The binder covered a patch of a bacterial universal stress protein where an exposed β-strand, near the end of the chain, runs beside a helix. Such a surface offers backbone groups that can pair with another strand, and nonpolar side chains against which a helix can rest. All structures and outcomes described here were computed by a model, and none was measured in a laboratory.

Target sequence: MYKDILLAVDLAHENTQSNAVASAVAFAQQFDARLHLITVVPDFGMSIVGGFFPPDYEKKVLEKAKNDLHSFSGKAIPEGLAVQHIVGHGAAYREILRYAEETKCDLIVMASHRPEVSDHLIGPNTMKVVGHANCSVLVVRS

Starting sequence of the 70-residue minibinder: NDEDADVWFRLPIPYSQLKKMKKHLLKMAKLLVKAAKKASAVKFIFQKDGKPKKIFRYNAKKGKVEEIPN

A model of the two together, with the target as the first chain:
């Protein structure tokens, strides 16, 4: 059923995503699917503050995100699973949707980042992914 | 009442594929309840044109997937 699963992770809130990660791993094991782990670094050029950083700051932030994603993956994902690591740059929901299409994922897995989330209070990026995705979306409360 | 559902599975697929997926919904719900700590319920939300059209709920106490109102 599922062959390619996109798991969106927020590296700033690793501890609040354990249920979403466990669910994605369980599906990947059950369906022998490839995992695509994505984390998205915000586009600093979209804010006034972006101009105050050193010239190579964006490159350093992206490299750190890549290293942190690989470290997180090594801790959270069993070795027997096929895993691709993706660092997106820009608006989180756009990068998630774009990479889901490019990698031909048939499932997107996201955590709910809000403790009192109901269907109408799911965060903006999650709502936009759910509303625009052409594949199944699994949202897991922490 | 459904505000205490711990997992939401949103499926942008037509009803013809739903018939093929009914057995898999129970299997997926059991898998999710085992994987997600403290999960006792799973909602499956089938959408068309971005709007919910069918909602199913798995309750771990009952061991069944049941259609619920929007």
């Amino acid at each position: 059923m599922y062959k390619d699963i996109l798991l969106a992770v927020d590296l700033a809130h690793e501890n609040t995503q354990s249920n979403a990660v466990a669910s994605a791993v369980a599906f990947a094991q059950q369906f022998d699917a490839r995992l695509h782990l994505i984390t998205v670094v915000p586009d600093f050029g979209m804010s006034i503050v972006g101009g105050f950083f050193p010239p190579d700051y964006e490159k350093k932030v992206l490299e750190k995100a890549k290293n942190d994603l690989h470290s997180f993956s090594g801790k959270a994902i069993p070795e027997g699973l096929a895993v691709q690591h993706i660092v997106g740059h820009g608006a989180a929901y756009r990068e998630i949707l774009r990479y889901a299409e490019e990698t031909k994922c048939d499932l997107i897995v996201m955590a709910s980042h809000r403790p009192e989330v109901s269907d109408h209070l799911i965060g903006p990026n999650t709502m936009k992914v759910v509303g625009h995705a052409n594949c199944s979306v699994l949202v897991v409360r922490s | 009442n459904d505000e205490d559902a711990d997992v939401w599975f949103r499926l942008p697929i037509p009803y013809s594929q739903l018939k093929k997926m009914k057995k898999h919904l129970l299997k997926m719900a059991k898998l999710l309840v085992k994987a997600a700590k403290k999960a006792s319920a799973v909602k499956f939300i089938f959408q068309k044109d971005g709007k919910p059209k069918k909602i199913f709920r798995y309750n771990a106490k009952k061991g069944k997937v049941e259609e619920i109102p929007n």

In the starting model, the binder's first strand paired with the target's Val137 and Val139, while the loop before it hydrogen-bonded to Arg141. The binder's first helix lay across the target's Ala22, Ala26, Phe27 and Gln30. Each step made one substitution in the best design so far and was compared with that design.

The first step was Ala35Val, at a position in the binder's helix that rested on the target's Ala22. The modelled interface deteriorated sharply, and the substitution was dropped. The model could no longer place the binder with confidence. Two facing alanines allow helices to approach closely, so the branched valine probably needed more room than there was.

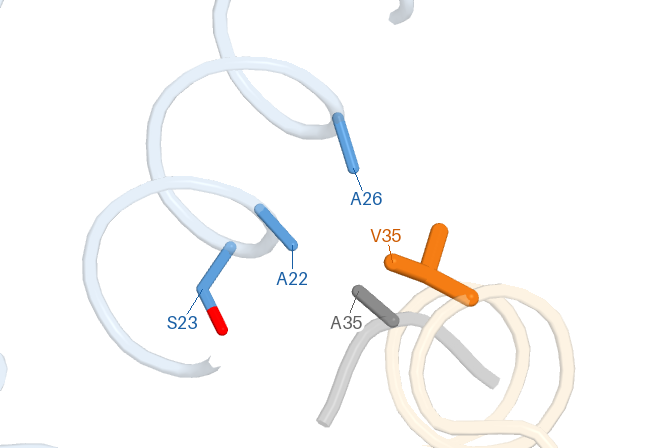
Ala35Val beside the target's Ala22, Ser23 and Ala26, with the old side chain in gray, the new one in orange and target residues in blue. In every panel, a dashed line is a polar contact in that particular model; some don't hold up in repeat predictions, and the text doesn't count them.

Leu32Trp enlarged a helix residue that lay against the target's Phe27 and Leu138. This variant was predicted to bind much more weakly and was set aside. No reliable pose emerged, perhaps because the broad, rigid indole could not fit where the target's helix and strand meet.

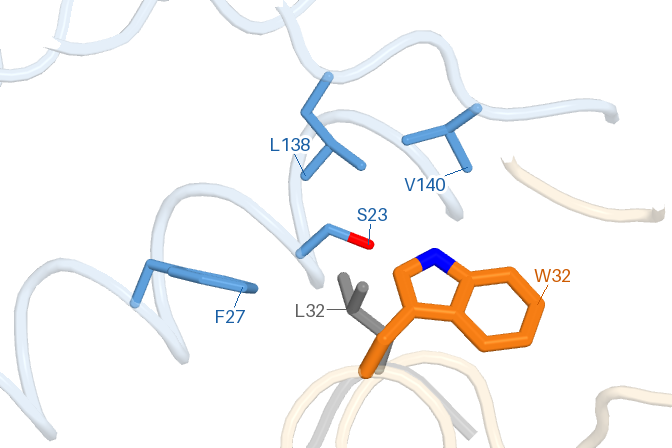
Leu32Trp with the target's Ser23, Phe27, Leu138 and Val140.

Just past the binder's helix, Ala36Glu replaced a loop residue that touched the target's Asn19. The change was computed to be strongly unfavorable and was not kept. With the binding mode now uncertain, the cause could only be guessed: a long, charged side chain may have been hard to accommodate so near the target.

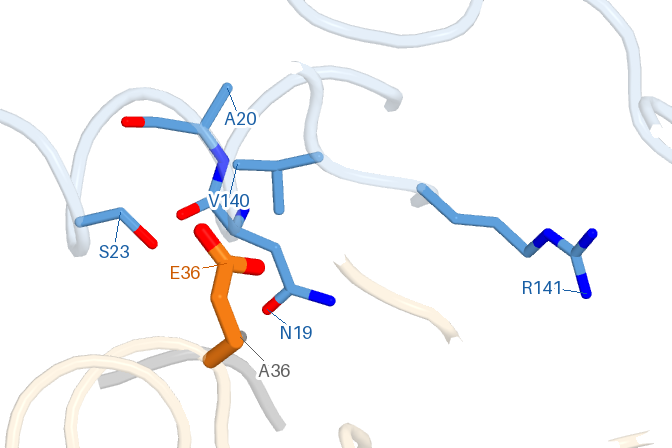
Ala36Glu, laid onto the earlier design's pose, near the target's Asn19, Ala20 and Ser23.

Trp8Lys moved to the binder's strand, where the tryptophan formed a backbone hydrogen bond with the target's Val139 and leaned on Arg141. It was expected to hurt badly and was discarded. The model found no convincing arrangement for the complex. An aromatic ring can lie flat against arginine, whereas lysine would have removed that surface and brought like charges together.

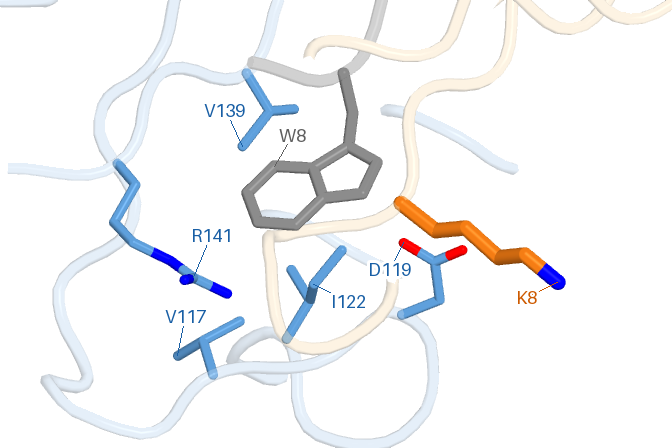
Trp8Lys, laid onto the earlier design's pose, with the target's Asp119, Val139 and Arg141.

Phe9Val shrank the next strand residue, whose ring sat among the target's Tyr2, Phe27, Leu107 and Leu138. The modelled interface deteriorated greatly, so phenylalanine stayed. Again the binder's placement was unreliable. Although valine suits a strand, it was probably too short to fill this hydrophobic pocket.

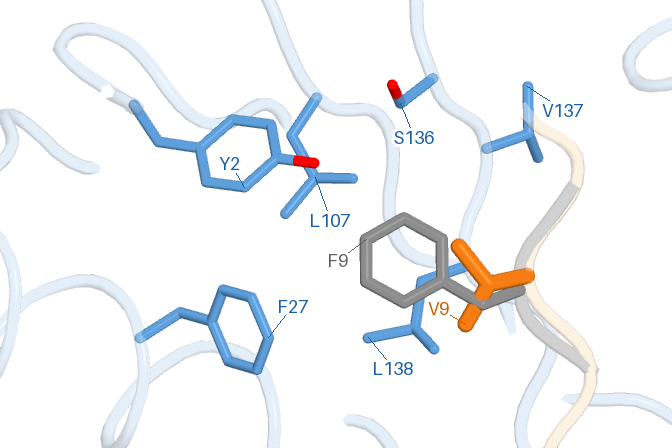
Phe9Val with the target's Tyr2, Phe27, Leu107 and Leu138.

Trp8Tyr offered another replacement for the tryptophan that met the target's Val139 and Arg141. The variant was predicted to bind more tightly and became the best design so far. Tyrosine kept both the backbone bond and the contact with arginine. Together with the lysine result, this suggested that a ring suited the site, though the unchanged contacts did not explain why the smaller one did better.

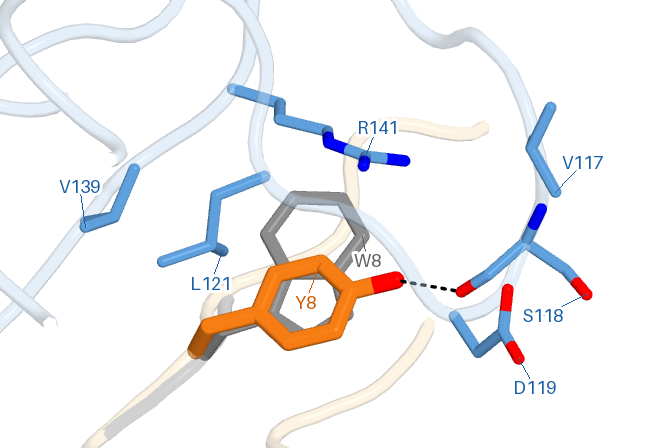
Trp8Tyr with the target's Asp119, Leu121, Val139 and Arg141.

Arg10Tyr changed a strand residue that touched the target's Val130 and paired through its backbone with Val137. The modelled interface improved greatly, and Tyr10 was carried forward alongside Tyr8. The tyrosine retained the backbone bond and spread over Val130, Val137 and Val139, while the binder's Gln47 gained a hydrogen bond to the backbone of Val130. A ring probably covered this cluster of valines better than a flexible, charged arginine could.

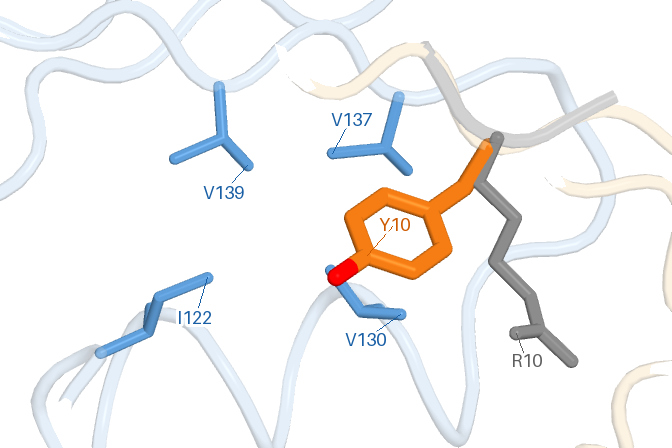
Arg10Tyr with the target's Ile122, Val130, Val137 and Val139.

In the loop before the binder's strand, Asp6Trp replaced a residue whose backbone was hydrogen-bonded to that of the target's Arg141. The result was computed to be highly unfavorable, and the aspartate remained. The tryptophan reached the target's Leu121, Val139 and Arg141, but its backbone bond moved to Val139. The target's Tyr2 also lost the binder's Phe9 and met Met28 instead. The added nonpolar contact seemingly came at the price of disturbing the strand and its neighboring pocket.

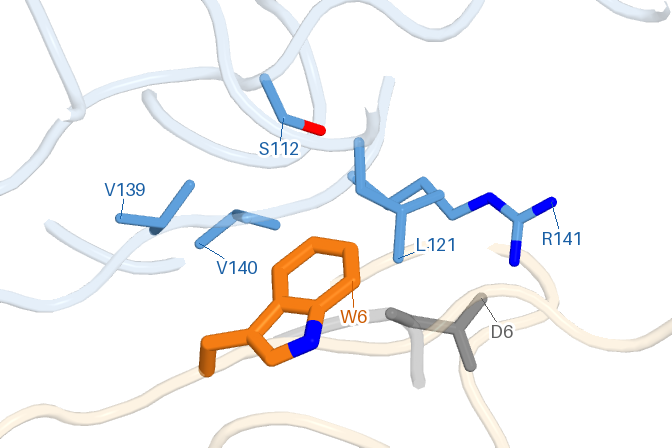
Asp6Trp, with the old binder laid onto the new pose, near the target's Leu121, Val139 and Arg141.

Ala5Leu altered the adjacent loop residue, which also had a backbone hydrogen bond to the target's Arg141. Much weaker binding was predicted, and the substitution was rejected. The leucine only grazed Arg141, and the bond was gone. The larger side chain may have shifted the loop while finding nothing to bury itself against.

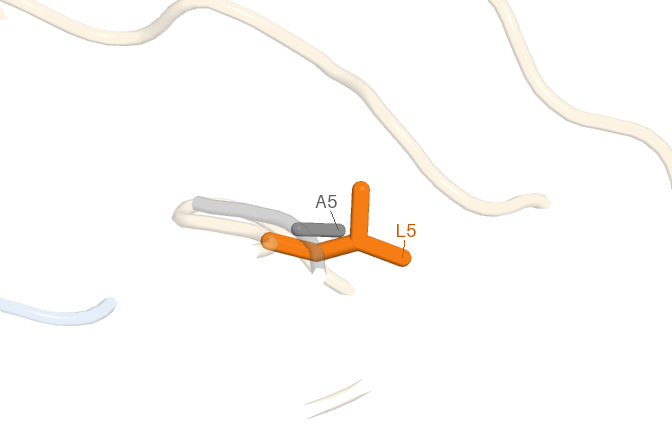
Close-up of Ala5Leu, with no target residue near enough to be drawn.

Pro12Ile replaced a proline in the binder's strand that rested on the target's Ser136. This was expected to help, and it joined the two tyrosines in the best design so far. The pose shifted: Ile12 now lay on Val130 and paired with the backbone of Val137, the role previously held by Tyr10. The binder's Tyr8 took over the backbone bond to Arg141 from Asp6, Phe9 reached Val140, and Val7 left Leu138 and Val140 for Asn19.

In effect, the binder's strand had slid along the target's by two residues, which keeps each side chain on the same face of a sheet. Proline lacks a backbone NH, so replacing it plausibly allowed the pairing to extend through position 12. Earlier findings about the strand therefore described surroundings that had now changed.

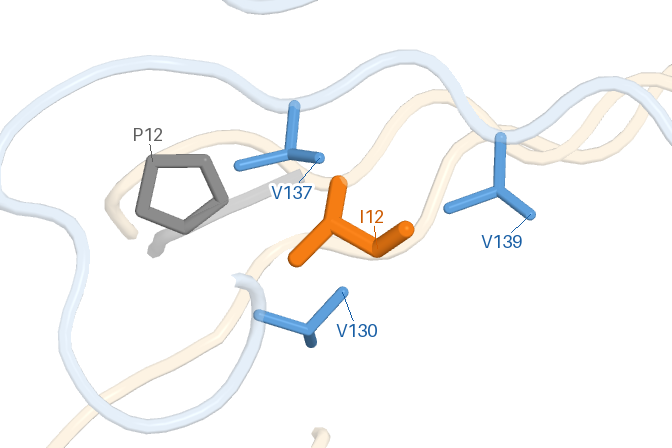
Pro12Ile, with the old binder laid onto the new pose, beside the target's Val130, Val137 and Val139.

Leu32Ala trimmed the helix leucine, which in this pose touched the target's Ser23, Phe27 and Leu138. Predicted binding was about the same, and leucine was retained. Alanine made only faint contact with Phe27, while the binder's Leu31 gained Ala26 and its Ala35 lost Ala22. The helix may have adjusted to compensate. Given the earlier tryptophan result, excess bulk seemed a greater risk here than a gap.

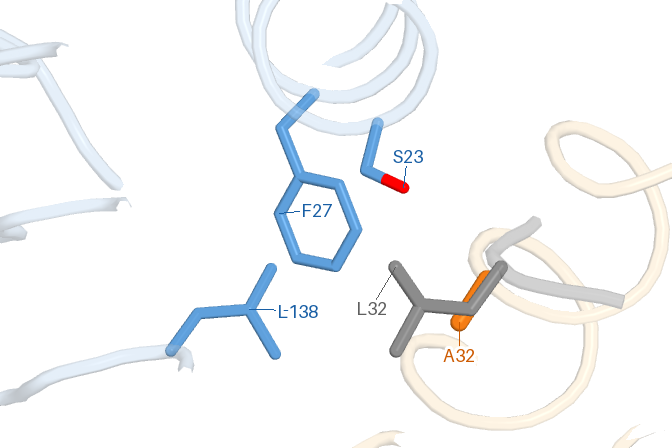
Leu32Ala with the target's Ser23, Phe27 and Leu138.

Tyr8Phe removed the hydroxyl from the residue now paired with the backbone of the target's Arg141. The change was computed to be neutral and was not adopted. Phenylalanine preserved the bond and also lay against Arg141, suggesting that the hydroxyl contributed little in this pose.

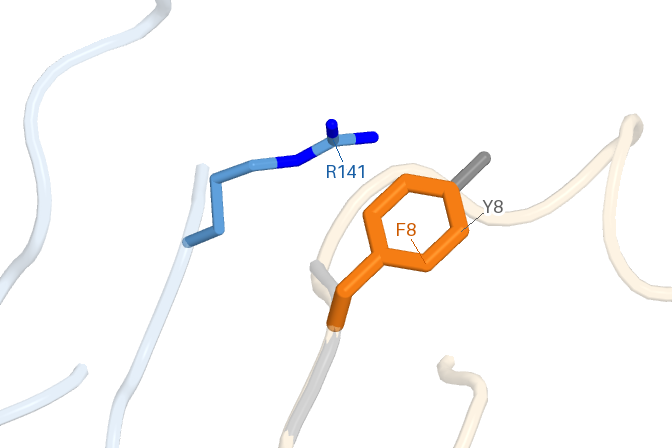
Tyr8Phe beside the target's Arg141.

Ile12Phe put a ring on the strand residue that touched the target's Val130 and paired with Val137. The modelled interface was essentially as good as before, so isoleucine stayed. Phenylalanine kept those interactions and reached Ile122 and Val139 as well. Since the wider coverage brought no gain, what likely mattered was shared by both residues: a nonpolar side chain on a backbone free to pair.

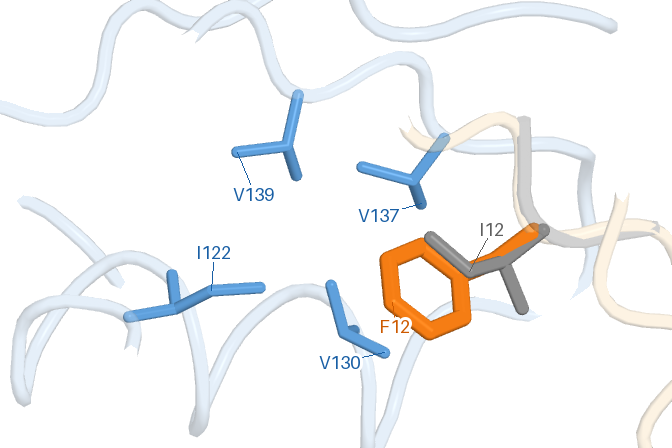
Ile12Phe with the target's Ile122, Val130, Val137 and Val139.

Ala35Gly stripped away the methyl group that faced the target's Ala22. It was expected to make little difference and was not carried forward. Glycine had no consistent contact with the target, while the binder's Leu31 picked up Ala26. Staying small apparently mattered more at position 35 than touching Ala22.

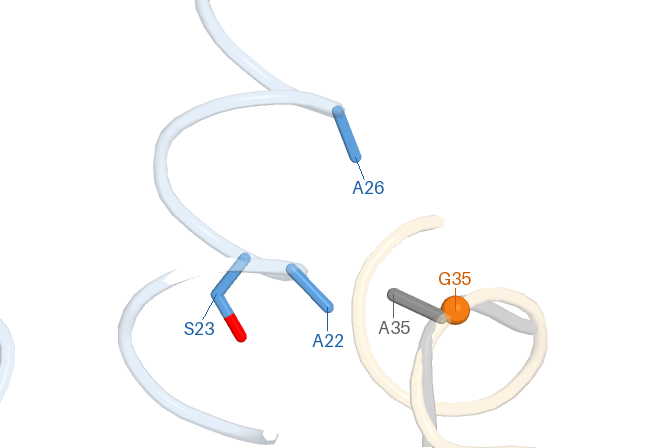
Ala35Gly with the target's Ala22, Ser23 and Ala26.

Leu31Ile reshaped a helix side chain lying on the target's Phe27 and Gln30. Binding was predicted to be much the same, and the leucine was kept. Isoleucine added contacts with Ala26 and Phe31, but this stretch of the target's helix seemed to accept either nonpolar shape.

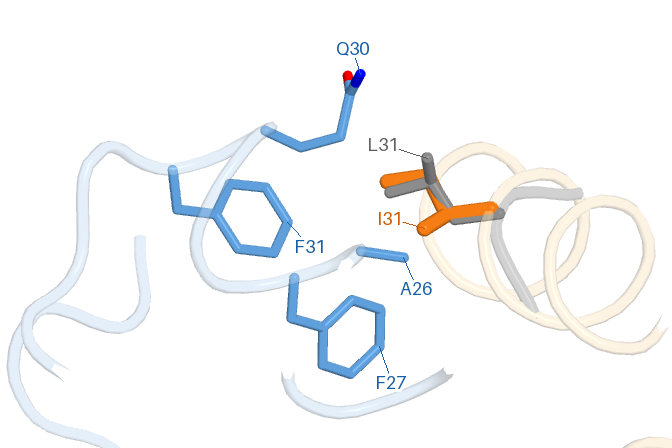
Leu31Ile with the target's Ala26, Phe27, Gln30 and Phe31.

Leu11Phe enlarged a strand residue that touched the target's Leu138. It was computed to be neither favorable nor unfavorable, leaving the best design so far unchanged. The ring entered the pocket of Tyr2, Phe27, Leu107 and Leu138 that Phe9 had originally occupied. However, the binder's Met21 lost Tyr2 and its Leu32 lost Ser23, which may have offset the fuller packing.

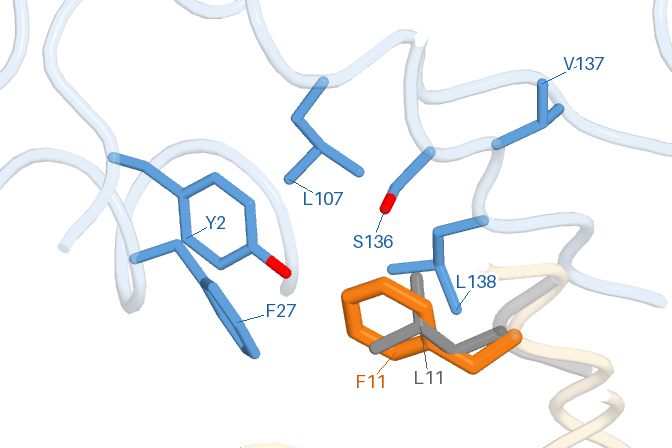
Leu11Phe with the target's Tyr2, Phe27, Leu107 and Leu138.

Ala35Ser added a hydroxyl to the helix residue opposite the target's Ala22. The modelled interface held steady, and alanine remained. Serine still rested on Ala22, consistent with a tight spot that had tolerated glycine but, in the starting design, not valine.

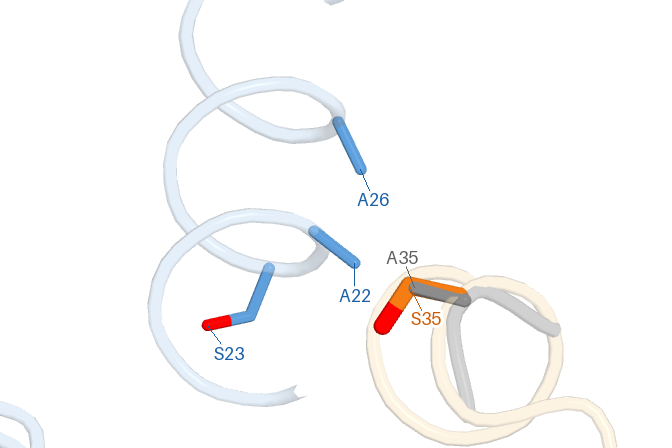
Ala35Ser with the target's Ala22, Ser23 and Ala26.

The best design overall carried Trp8Tyr, Arg10Tyr and Pro12Ile. It was predicted to bind much more tightly than the starting design, and its interface was modelled with confidence.

Final sequence: NDEDADVYFYLIIPYSQLKKMKKHLLKMAKLLVKAAKKASAVKFIFQKDGKPKKIFRYNAKKGKVEEIPN

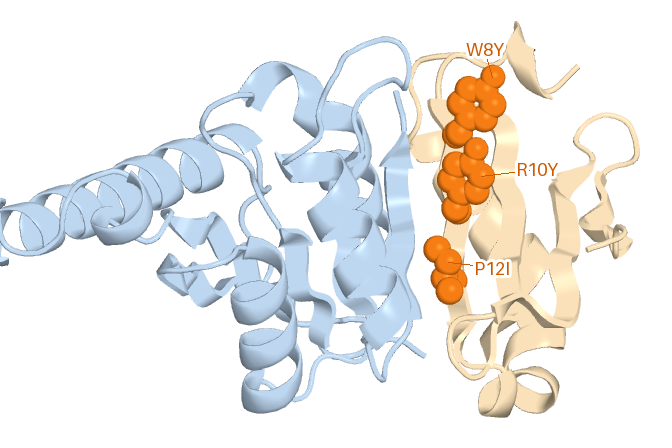
The whole final complex, with the target in pale blue, the binder in pale orange and the side chains that differ from the start as orange spheres.

The predictions favored a binder that extends the target's sheet, with binder positions 8, 10 and 12 pairing with the backbones of Arg141, Val139 and Val137. Tyrosine or phenylalanine suited position 8, tyrosine suited position 10, where it finally lay against Arg141, and isoleucine or phenylalanine served at position 12 over Val130. On the strand's other face, they favored sizeable hydrophobic residues: phenylalanine at position 9 against the target's Leu138 and Val140, and leucine or phenylalanine at position 11 against Leu138.

The binder's helix covered the target's Phe27 with Met28, Leu31 and Leu32, and tolerated isoleucine at 31 or alanine at 32. Position 35, facing the target's Ala22, called for something as small as alanine, glycine or serine.

The predictions argued against proline at position 12 and arginine at position 10 over the target's valines. They also disfavored lysine at 8, valine at 9, tryptophan at 32, valine at 35, glutamate at 36 and bulky nonpolar residues at loop positions 5 and 6, although all of these were tried before the strand slid. Throughout, touching more of the target did not by itself improve predicted binding, and the gains came from side chains that suited their surroundings along a well-paired strand.